Swapping residues in an antibody against an acyl carrier protein

The target is an acyl carrier protein from Actinomycetes: MTALVLQRLTELMVQCGDRDPAVDVALDDSIGDLSFEELGFDSLSLFNMCLQIENTYPVRLALDDVLAAETPNGLIDLVNENLSRSA

The starting antibody Fv, numbered sequentially along each chain, is: VH: EVQLVESGGGLVQPGGSLRLSCAASGFDFDDYYMHWVRQAPGKGLEWVASIRSGNGFTYYADSVKGRFTISADTSKNTAYLQMNSLRAEDTAVYYCAREKGYGFMGYALAYWGQGTLVTVSS VL: DIQMTQSPSSLSASVGDRVTITCRASQSISSALAWYQQKPGKAPKLLIYSSSNLQSGVPSRFSGSRSGTDFTLTISSLQPEDFATYYCQQEYSFIYTFGEGTKVEIK

Backbone model:
């Protein structure tokens, strides 16, 4: 399975549709270390992104780990660590 | 109300085949992973296989890979376990189960059927 | 595969006793562990999910906890209906694995 990369996650974030419209940060390849909150995403948006990831990639995400991810790069690391362990 | 009903168990000779069914109701079938878990007489629980019909992902225990195939028919709300090349150690009660939620919202097996007995014996 | 080492394999206890059952995972599984109760001739029943969350309809005398890769099921005051076999199960991997079970018997 192809690893999750920031460009692909950014595409999912754009498709999410639940982003705070007051946040004026472009969703591009420079945002990997900004928090999801800083990017205008709340816990529900993050959970919806993770459901889409689980629909696309053969991964199982633990709730505590998802909540601890905080940033796009954190979530990418979580997902790719899971992919490297998948049989 | 979530309901799961297994069927198709019986007596079969080693090397034979059998197909189990799990008829499901009370939920949107393609949203959830459906699981087969077996229990040999007097023994513990052993997970066998899972499928989510909505994304087509399937997973198998090493003990059954290449011999068992899990499948689903969403139009009938039914999961299947095709068991080929059966061995004596496959003798067990086979349970169908559904996860509590879908995705990371709940992975524990909250709903179980009554089980169906498969006996592999000469 | 993630191995779950469950102990003890059996125990005898009296009504009212505090009972503790443990599982150890062979690797980190975060909090992704469930506990099940099974009575003879019946399907397993979910008690605890995500290491410490009580399933709906399960009495509050049941609780779960985690310390690293060690997980504990506690029954604070054993009741007659609690004599059963208990299984832990990791829910971290798609390849589910169960502990070997703990039979709780009347002393």
């Amino acid at each position: 399975m192809t690893a999750l990369v920031l460009q692909r996650l950014t595409e999912l974030m754009v498709q999410c549709g639940d982003r705070d419209p007051a946040v004026d940060v472009a969703l591009d390849d420079s945002i990997g270390d900004l928090s999801f909150e800083e990017l205008g995403f709340d816990s529900l948006s993050l959970f919806n992104m993770c459901l889409q990831i689980e629909n696309t990639y053969p991964v199982r995400l633990a709730l505590d780990d998802v909540l601890a991810a905080e940033t796009p790069n954190g979530l990418i690391d979580l997902v790719n660590e899971n992919l490297s362990r998948s049989a | 109300e979530v309901q799961l009903v297994e069927s198709g168990g019986g007596l079969v000779q080693p090397g034979g085949s059998l197909r189990l069914s799990c008829a499901a109701s009370g939920f949107d079938f393609d949203d959830y992973y459906m699981h087969w878990v077996r229990q040999a007489p007097g023994k513990g629980l052993e997970w066998v296989a899972s499928i989510r019909s909505g994304n087509g992902f399937t997973y198998y225990a090493d003990s059954v890979k290449g011999r068992f195939t899990i499948s689903a028919d969403t139009s009938k709300n039914t999961a299947y376990l095709q068991m080929n090349s059966l061995r004596a150690e496959d003798t067990a009660v086979y349970y169908c189960a559904r996860e509590k939620g879908y995705g990371f919202m709940g992975y524990a097996l909250a709903y179980w059927g009554q089980g169906t007995l498969v006996t592999v014996s000469s | 595969d993630i191995q779950m080492t469950q102990s003890p394999s059996s125990l005898s206890a009296s009504v009212g006793d505090r009972v503790t059952i443990t599982c150890r995972a062979s690797q980190s599984i975060s909090s992704a562990l469930a506990w099940y109760q099974q009575k003879p001739g019946k399907a397993p029943k979910l008690l605890i999910y995500s290491s410490s969350n009580l399933q709906s309809g399960v009495p509050s005398r049941f609780s779960g906890s985690r310390s690293g890769t060690d997980f504990t099921l506690t029954i604070s005051s054993l009741q007659p209906e609690d004599f059963a076999t208990y299984y832990c199960q990791q829910e971290y991997s798609f390849i589910y694995t169960f502990g070997e079970g703990t039979k709780v018997e009347i002393k």

Every structure and every effect on binding described here comes from computation, with no experiment behind it.

Do heavy-chain F104N and light-chain Y92H together disrupt association with the target? Phe104, in CDR-H3, lies against the target's Phe47, Cys50, Leu61 and Leu63, while Tyr92, in CDR-L3, meets its Ala62 and Arg85. Yes, predicted association suffers, and the starting design remains the baseline. No reliable pose emerges. Asparagine seems a poor match for that greasy patch, but either swap could be responsible.

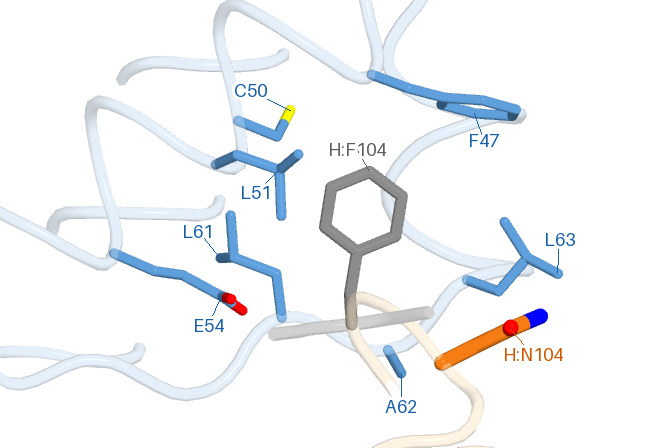
Heavy-chain F104N overlaid on the baseline pose, with the old side chain gray, the new one orange, and target residues including Phe47, Leu61 and Leu63 blue. Throughout, dashed lines are the polar contacts of just the one model drawn; the discussion ignores those that don't recur across predictions.

Would heavy-chain R52S hurt how the binder sticks? Arg52, in CDR-H2, hydrogen-bonds to the target's Asn55. No, it likely has no real effect, and the baseline stands. That hints the bond is dispensable, though the variant's pose is too uncertain to say.

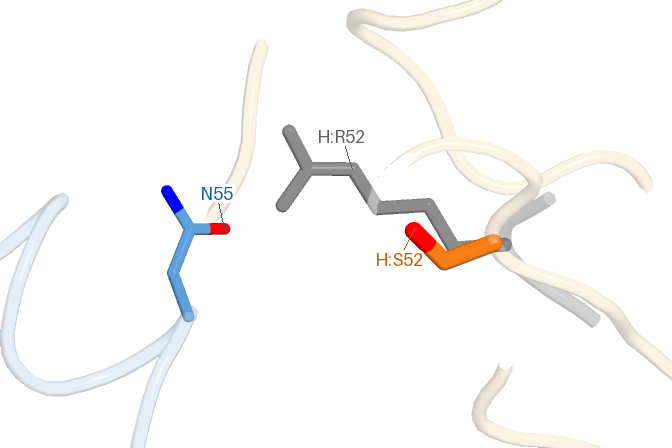
Heavy-chain R52S beside the target's Asn55.

If we make light-chain Y92E, do we lose affinity? Tyr92 rests on the target's Ala62 and Arg85 and hydrogen-bonds to the latter. No, predicted affinity is about the same, so we keep the tyrosine. Glutamate only grazes the target's Arg60, and the contacts don't explain why giving up the ring costs so little.

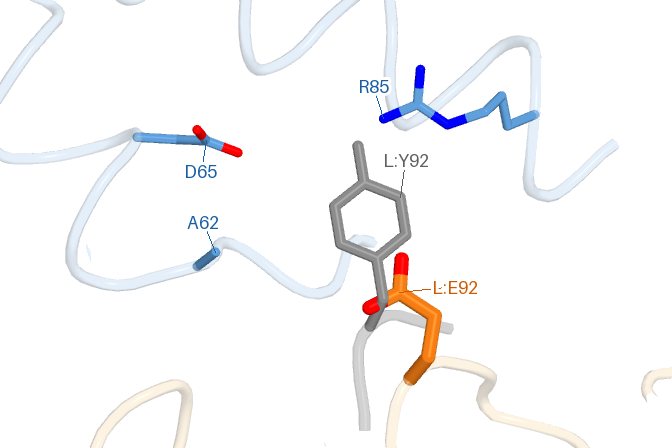
Light-chain Y92E with the target's Ala62, Asp65 and Arg85.

Do heavy-chain G101L and F104M raise, lower or preserve binding? In CDR-H3, Gly101 has no lasting contact, while Phe104 covers the target's hydrophobic patch and bonds through its backbone to Glu54. They raise predicted binding, and both enter the baseline. Met104 keeps those contacts and also reaches the target's Ala62 and Val66, although heavy-chain Phe57 lets go of Thr56 and heavy-chain Tyr102 of Leu51. A flexible side chain may follow this surface better than a ring. Leu101 makes no lasting contact but could be shaping the loop, so the credit stays with the pair.

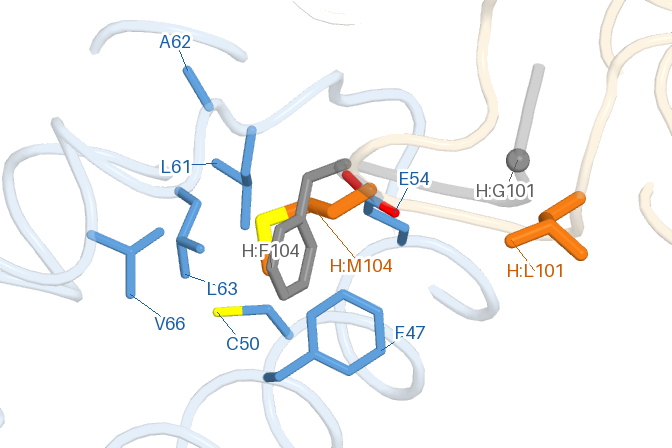
Heavy-chain F104M and G101L with target residues including Phe47, Ala62, Leu63 and Val66.

Put plainly, do heavy-chain Y33F and light-chain Y96G help or harm? Tyr33, in CDR-H1, brushes the target's Arg60, and Tyr96, in CDR-L3, both leans on it and hydrogen-bonds to it. They harm predicted binding severely, and neither is kept. There is no trustworthy pose to inspect. Removing the whole Tyr96 side chain looks more damaging than removing the Tyr33 hydroxyl, but that is an inference.

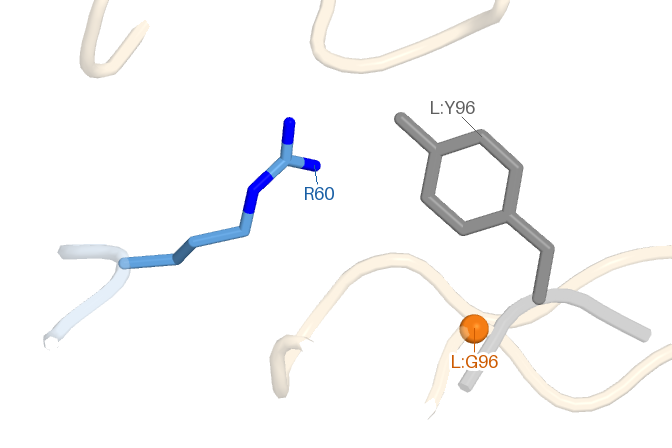
Light-chain Y96G beside the target's Arg60.

Does heavy-chain M34I disrupt association? Met34 sits in CDR-H1 without steady contact with the target. No, modelled association is essentially unaffected, and the baseline stays. Isoleucine makes no steady contact either, as expected at a position that usually faces into the antibody. Heavy-chain Phe57 regains the target's Thr56, to no evident benefit.

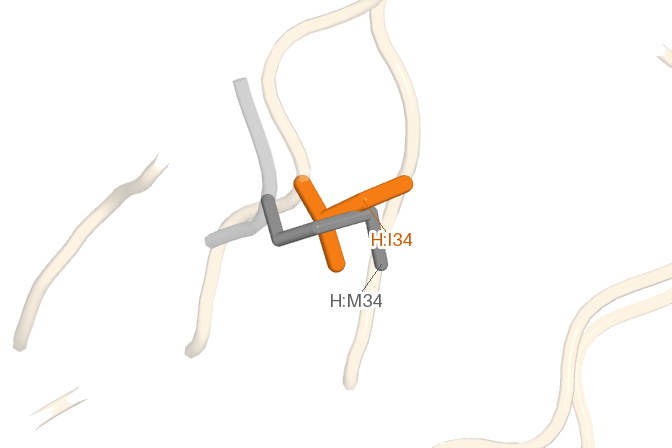
Heavy-chain M34I, with no target residue near enough to draw.

Would heavy-chain M104W with light-chain Y92E hurt how the binder sticks? Met104 spreads across the target's hydrophobic patch, and Tyr92 now rests on its Ala62. Yes, the pair is predicted to hurt badly and is dropped. The pose becomes uncertain. Since Y92E alone was neutral on the earlier baseline, suspicion falls on tryptophan, which may be too bulky for a site that accepts phenylalanine and methionine.

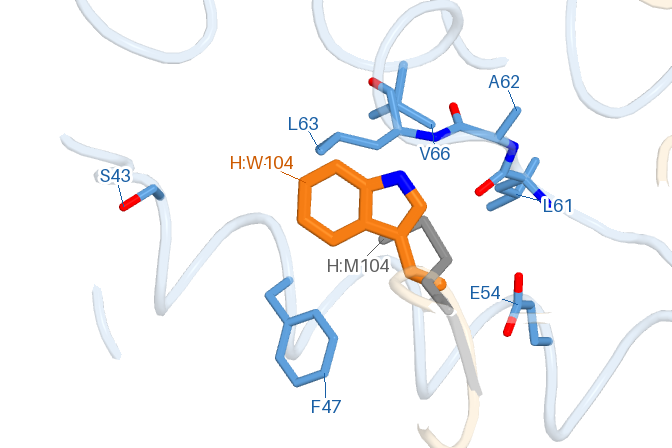
Heavy-chain M104W among target residues including Phe47, Leu61, Leu63 and Val66.

If we make heavy-chain Y33W and light-chain Y92R, do we lose affinity? Tyr33 just reaches the target's Arg60, and Tyr92 lies on its Ala62. Yes, predicted affinity falls, and we keep the baseline. Without a dependable pose the cause is open. Tryptophan could crowd Arg60, or the new arginine could be repelled by the target's Arg60 and Arg85.

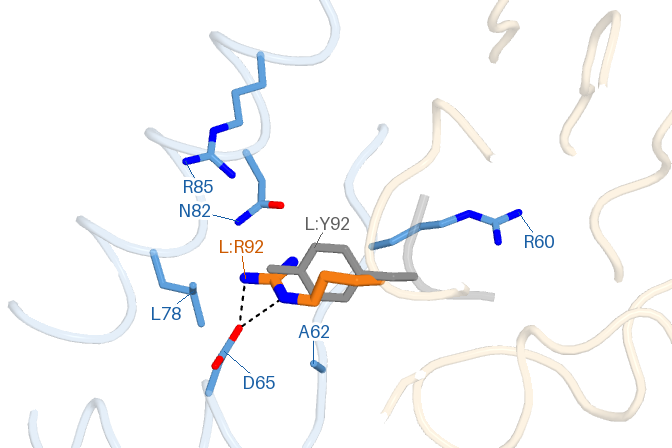
Light-chain Y92R with target residues including Arg60, Ala62, Asp65 and Arg85.

Do heavy-chain M104V and light-chain S30L raise, lower or preserve binding? Met104 reaches across the target from Phe47 to Val66, while Ser30, in CDR-L1, skims its Ala62, Asp64 and Asp65. They lower predicted binding sharply and are set aside. No convincing pose is found, and both swaps are suspect. Valine may be too short to span the patch, and leucine puts a greasy group beside acidic residues.

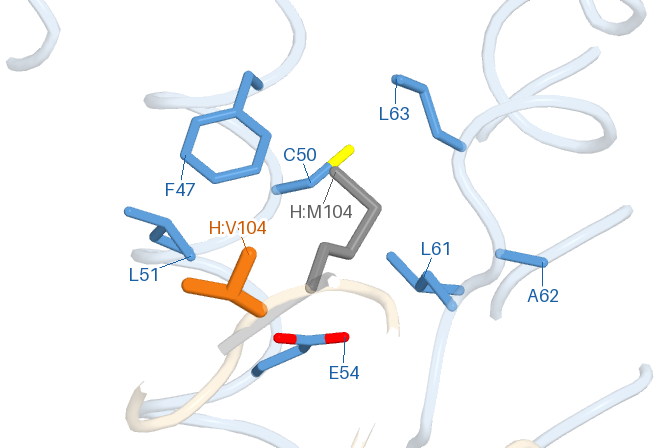
Heavy-chain M104V overlaid on the baseline pose, near the target's Phe47, Leu61 and Leu63.

In plain terms, does light-chain F94H help or harm? Phe94, in CDR-L3, lies along the target's Pro58, Val59 and Arg60. It helps predicted binding and joins the baseline. Histidine gives up Pro58 but stays against Val59 and Arg60, adding hydrogen bonds to the Val59 backbone and to Arg60. A ring with polar atoms seems to suit this loop better than a purely hydrophobic one. Elsewhere, heavy-chain Phe57 and Tyr102 recover the target's Thr56 and Leu51, while heavy-chain Met104 loses its backbone bond to Glu54.

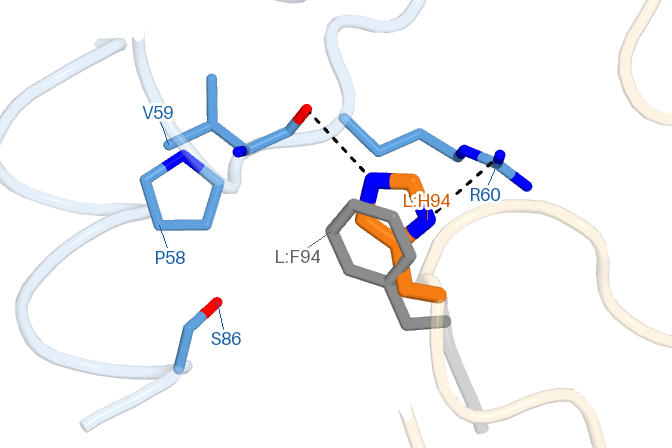
Light-chain F94H with the target's Pro58, Val59, Arg60 and Ser86.

Does light-chain Y92H on its own disrupt association? In this baseline, Tyr92 rests on the target's Ala62 and hydrogen-bonds to its Asp65. Yes, predicted association is heavily disrupted, so tyrosine stays. The pose is unreliable. Histidine may fall short of Asp65, yet glutamate was tolerated here earlier, so lost contacts are not a full explanation. The result also warns against blaming F104N alone for the first step.

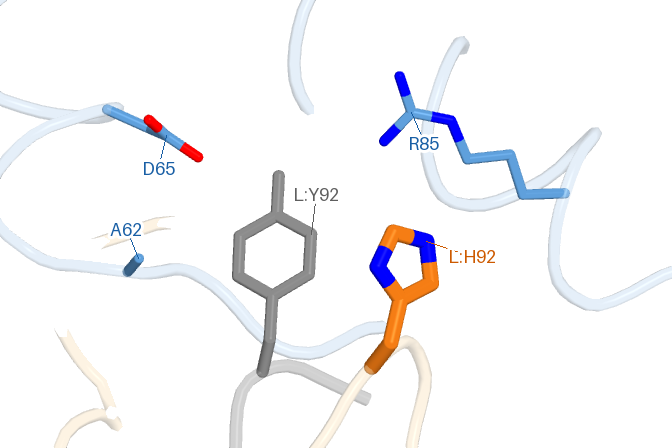
Light-chain Y92H overlaid on the baseline pose, with the target's Ala62, Asp65 and Arg85.

Would light-chain Y96H hurt how the binder sticks? Tyr96 presses against the target's Arg60 and hydrogen-bonds to it. Yes, it's predicted to hurt, and the baseline is unchanged. Histidine keeps a hydrogen bond but no longer presses on the arginine, suggesting that the larger ring contributes something of its own.

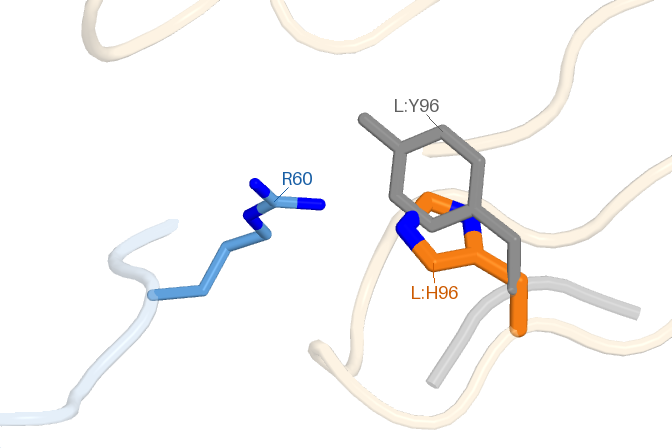
Light-chain Y96H beside the target's Arg60.

If we make heavy-chain M105L and light-chain E91N, do we lose affinity? Met105, in CDR-H3, touches the target's Leu63, and Glu91, in CDR-L3, only grazes its Arg60. No, predicted affinity rises greatly, and both swaps go into the baseline. Asn91 bonds to Arg60 through its backbone, while Leu105 has no lasting contact. Heavy-chain Leu101 takes over the target's Leu51 from Tyr102, and heavy-chain Met104 trades Cys50 and Leu61 for Leu44. Light-chain Ser30 gains a hydrogen bond to the target's Asp64. Shedding a negative charge may help against this acidic target, or the loops may simply settle better, and the two swaps can't be separated.

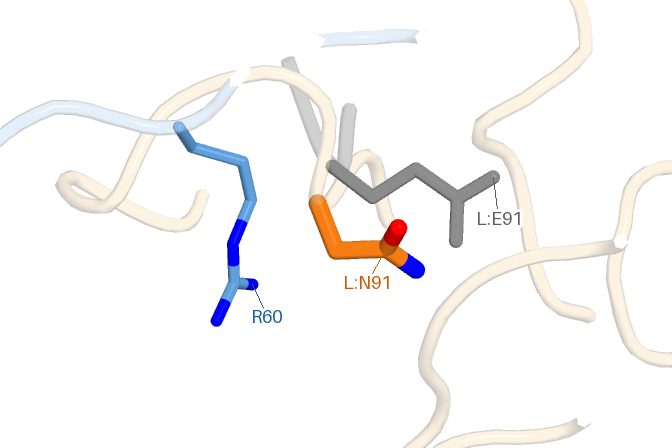
Light-chain E91N beside the target's Arg60.

Do heavy-chain R52H and light-chain Y96R raise, lower or preserve binding? Arg52 hydrogen-bonds to the target's Asn55, and Tyr96 to its Arg60. They lower predicted binding and are not carried forward. His52 hardly reaches the target's Asn55, which picks up a bond from the heavy chain's own Asn55. Arg96 puts a positive charge next to Arg60, and that repulsion is the likelier culprit, given that R52S seemed to matter little.

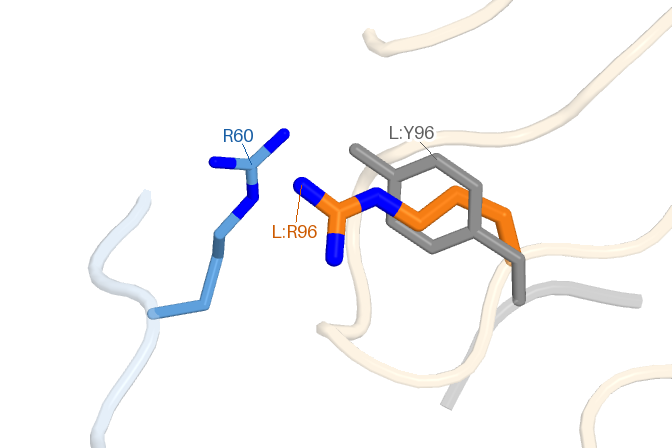
Light-chain Y96R beside the target's Arg60.

Put simply, does light-chain S93T help or harm? Ser93, in CDR-L3, makes only glancing contact with the target's Arg60. Neither, really, according to the prediction, so serine stays. Threonine is just as peripheral, which probably explains why its extra methyl matters so little. Heavy-chain Leu101 adds a contact with the target's Phe47 without a clear payoff.

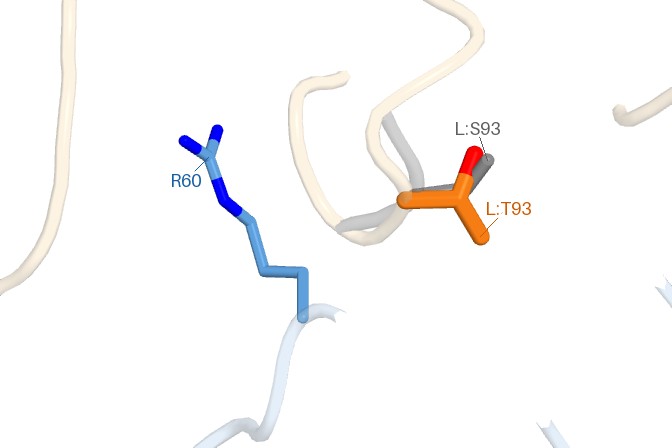
Light-chain S93T beside the target's Arg60.

Do heavy-chain Y59I and light-chain H94D disrupt association? Tyr59, in CDR-H2, rests on the target's Pro58, while His94 lies against its Val59 and Arg60 and bonds to the Val59 backbone. Yes, predicted association is much weaker, and both are dropped. The pose shifts. Ile59 loses Pro58, and Asp94 touches Arg60 without forming a salt bridge. Heavy-chain Tyr33 and Asn55 find new contacts, but heavy-chain Leu101 leaves the target's Leu51, light-chain Asn91 loses its bond to Arg60, and light-chain Tyr92 stops resting on Asp65. Losing rings on both sides of the target's loop may unseat the binder.

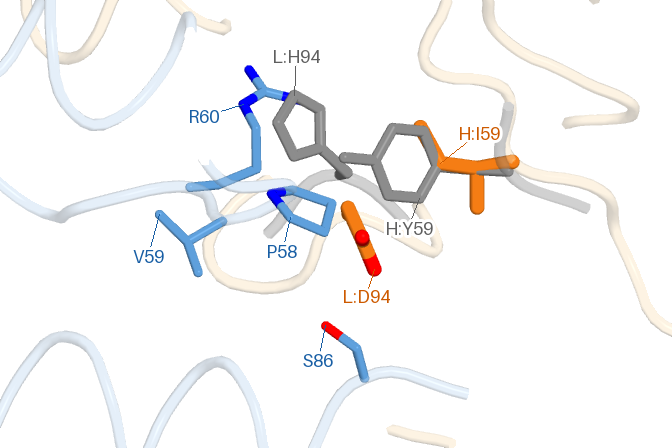
Light-chain H94D and heavy-chain Y59I with the target's Pro58, Val59, Arg60 and Ser86.

The best design overall carries heavy-chain G101L, F104M and M105L with light-chain E91N and F94H. It is predicted to bind far better than the start, with a confidently modelled interface: VH: EVQLVESGGGLVQPGGSLRLSCAASGFDFDDYYMHWVRQAPGKGLEWVASIRSGNGFTYYADSVKGRFTISADTSKNTAYLQMNSLRAEDTAVYYCAREKLYGMLGYALAYWGQGTLVTVSS VL: DIQMTQSPSSLSASVGDRVTITCRASQSISSALAWYQQKPGKAPKLLIYSSSNLQSGVPSRFSGSRSGTDFTLTISSLQPEDFATYYCQQNYSHIYTFGEGTKVEIK

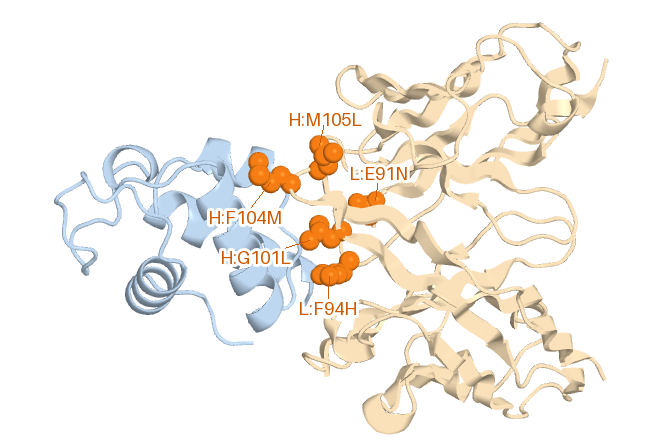
The whole final complex, with the target pale blue, the binder pale orange, and side chains that differ from the start as orange spheres.

The predictions favor a binder built around the target's Arg60. Heavy-chain Glu99 supplies a salt bridge, and heavy-chain Tyr107 lies against the arginine while bonding to the target's Glu54. The light chain adds tyrosine at 96, the backbone of a neutral Asn91, and histidine at 94, which also bonds to the target's Val59 backbone. Heavy-chain Phe57 and Tyr59 provide rings against the neighboring Pro58.

On the target's hydrophobic patch, the favored combination is a long, flexible methionine at heavy-chain 104, meeting Leu44, Phe47 and Leu63, with leucine at 101 meeting Leu51 and another at 105. Its acidic Asp64 and Asp65 are met by the hydroxyl-bearing light-chain Ser30 and Tyr92.

The predictions argue against histidine at light-chain 92 or 96. With less certainty, because these swaps came in pairs, they also discourage polar, short or very bulky residues at heavy-chain 104, glycine or arginine at light-chain 96, and removing the rings at heavy-chain 59 and light-chain 94.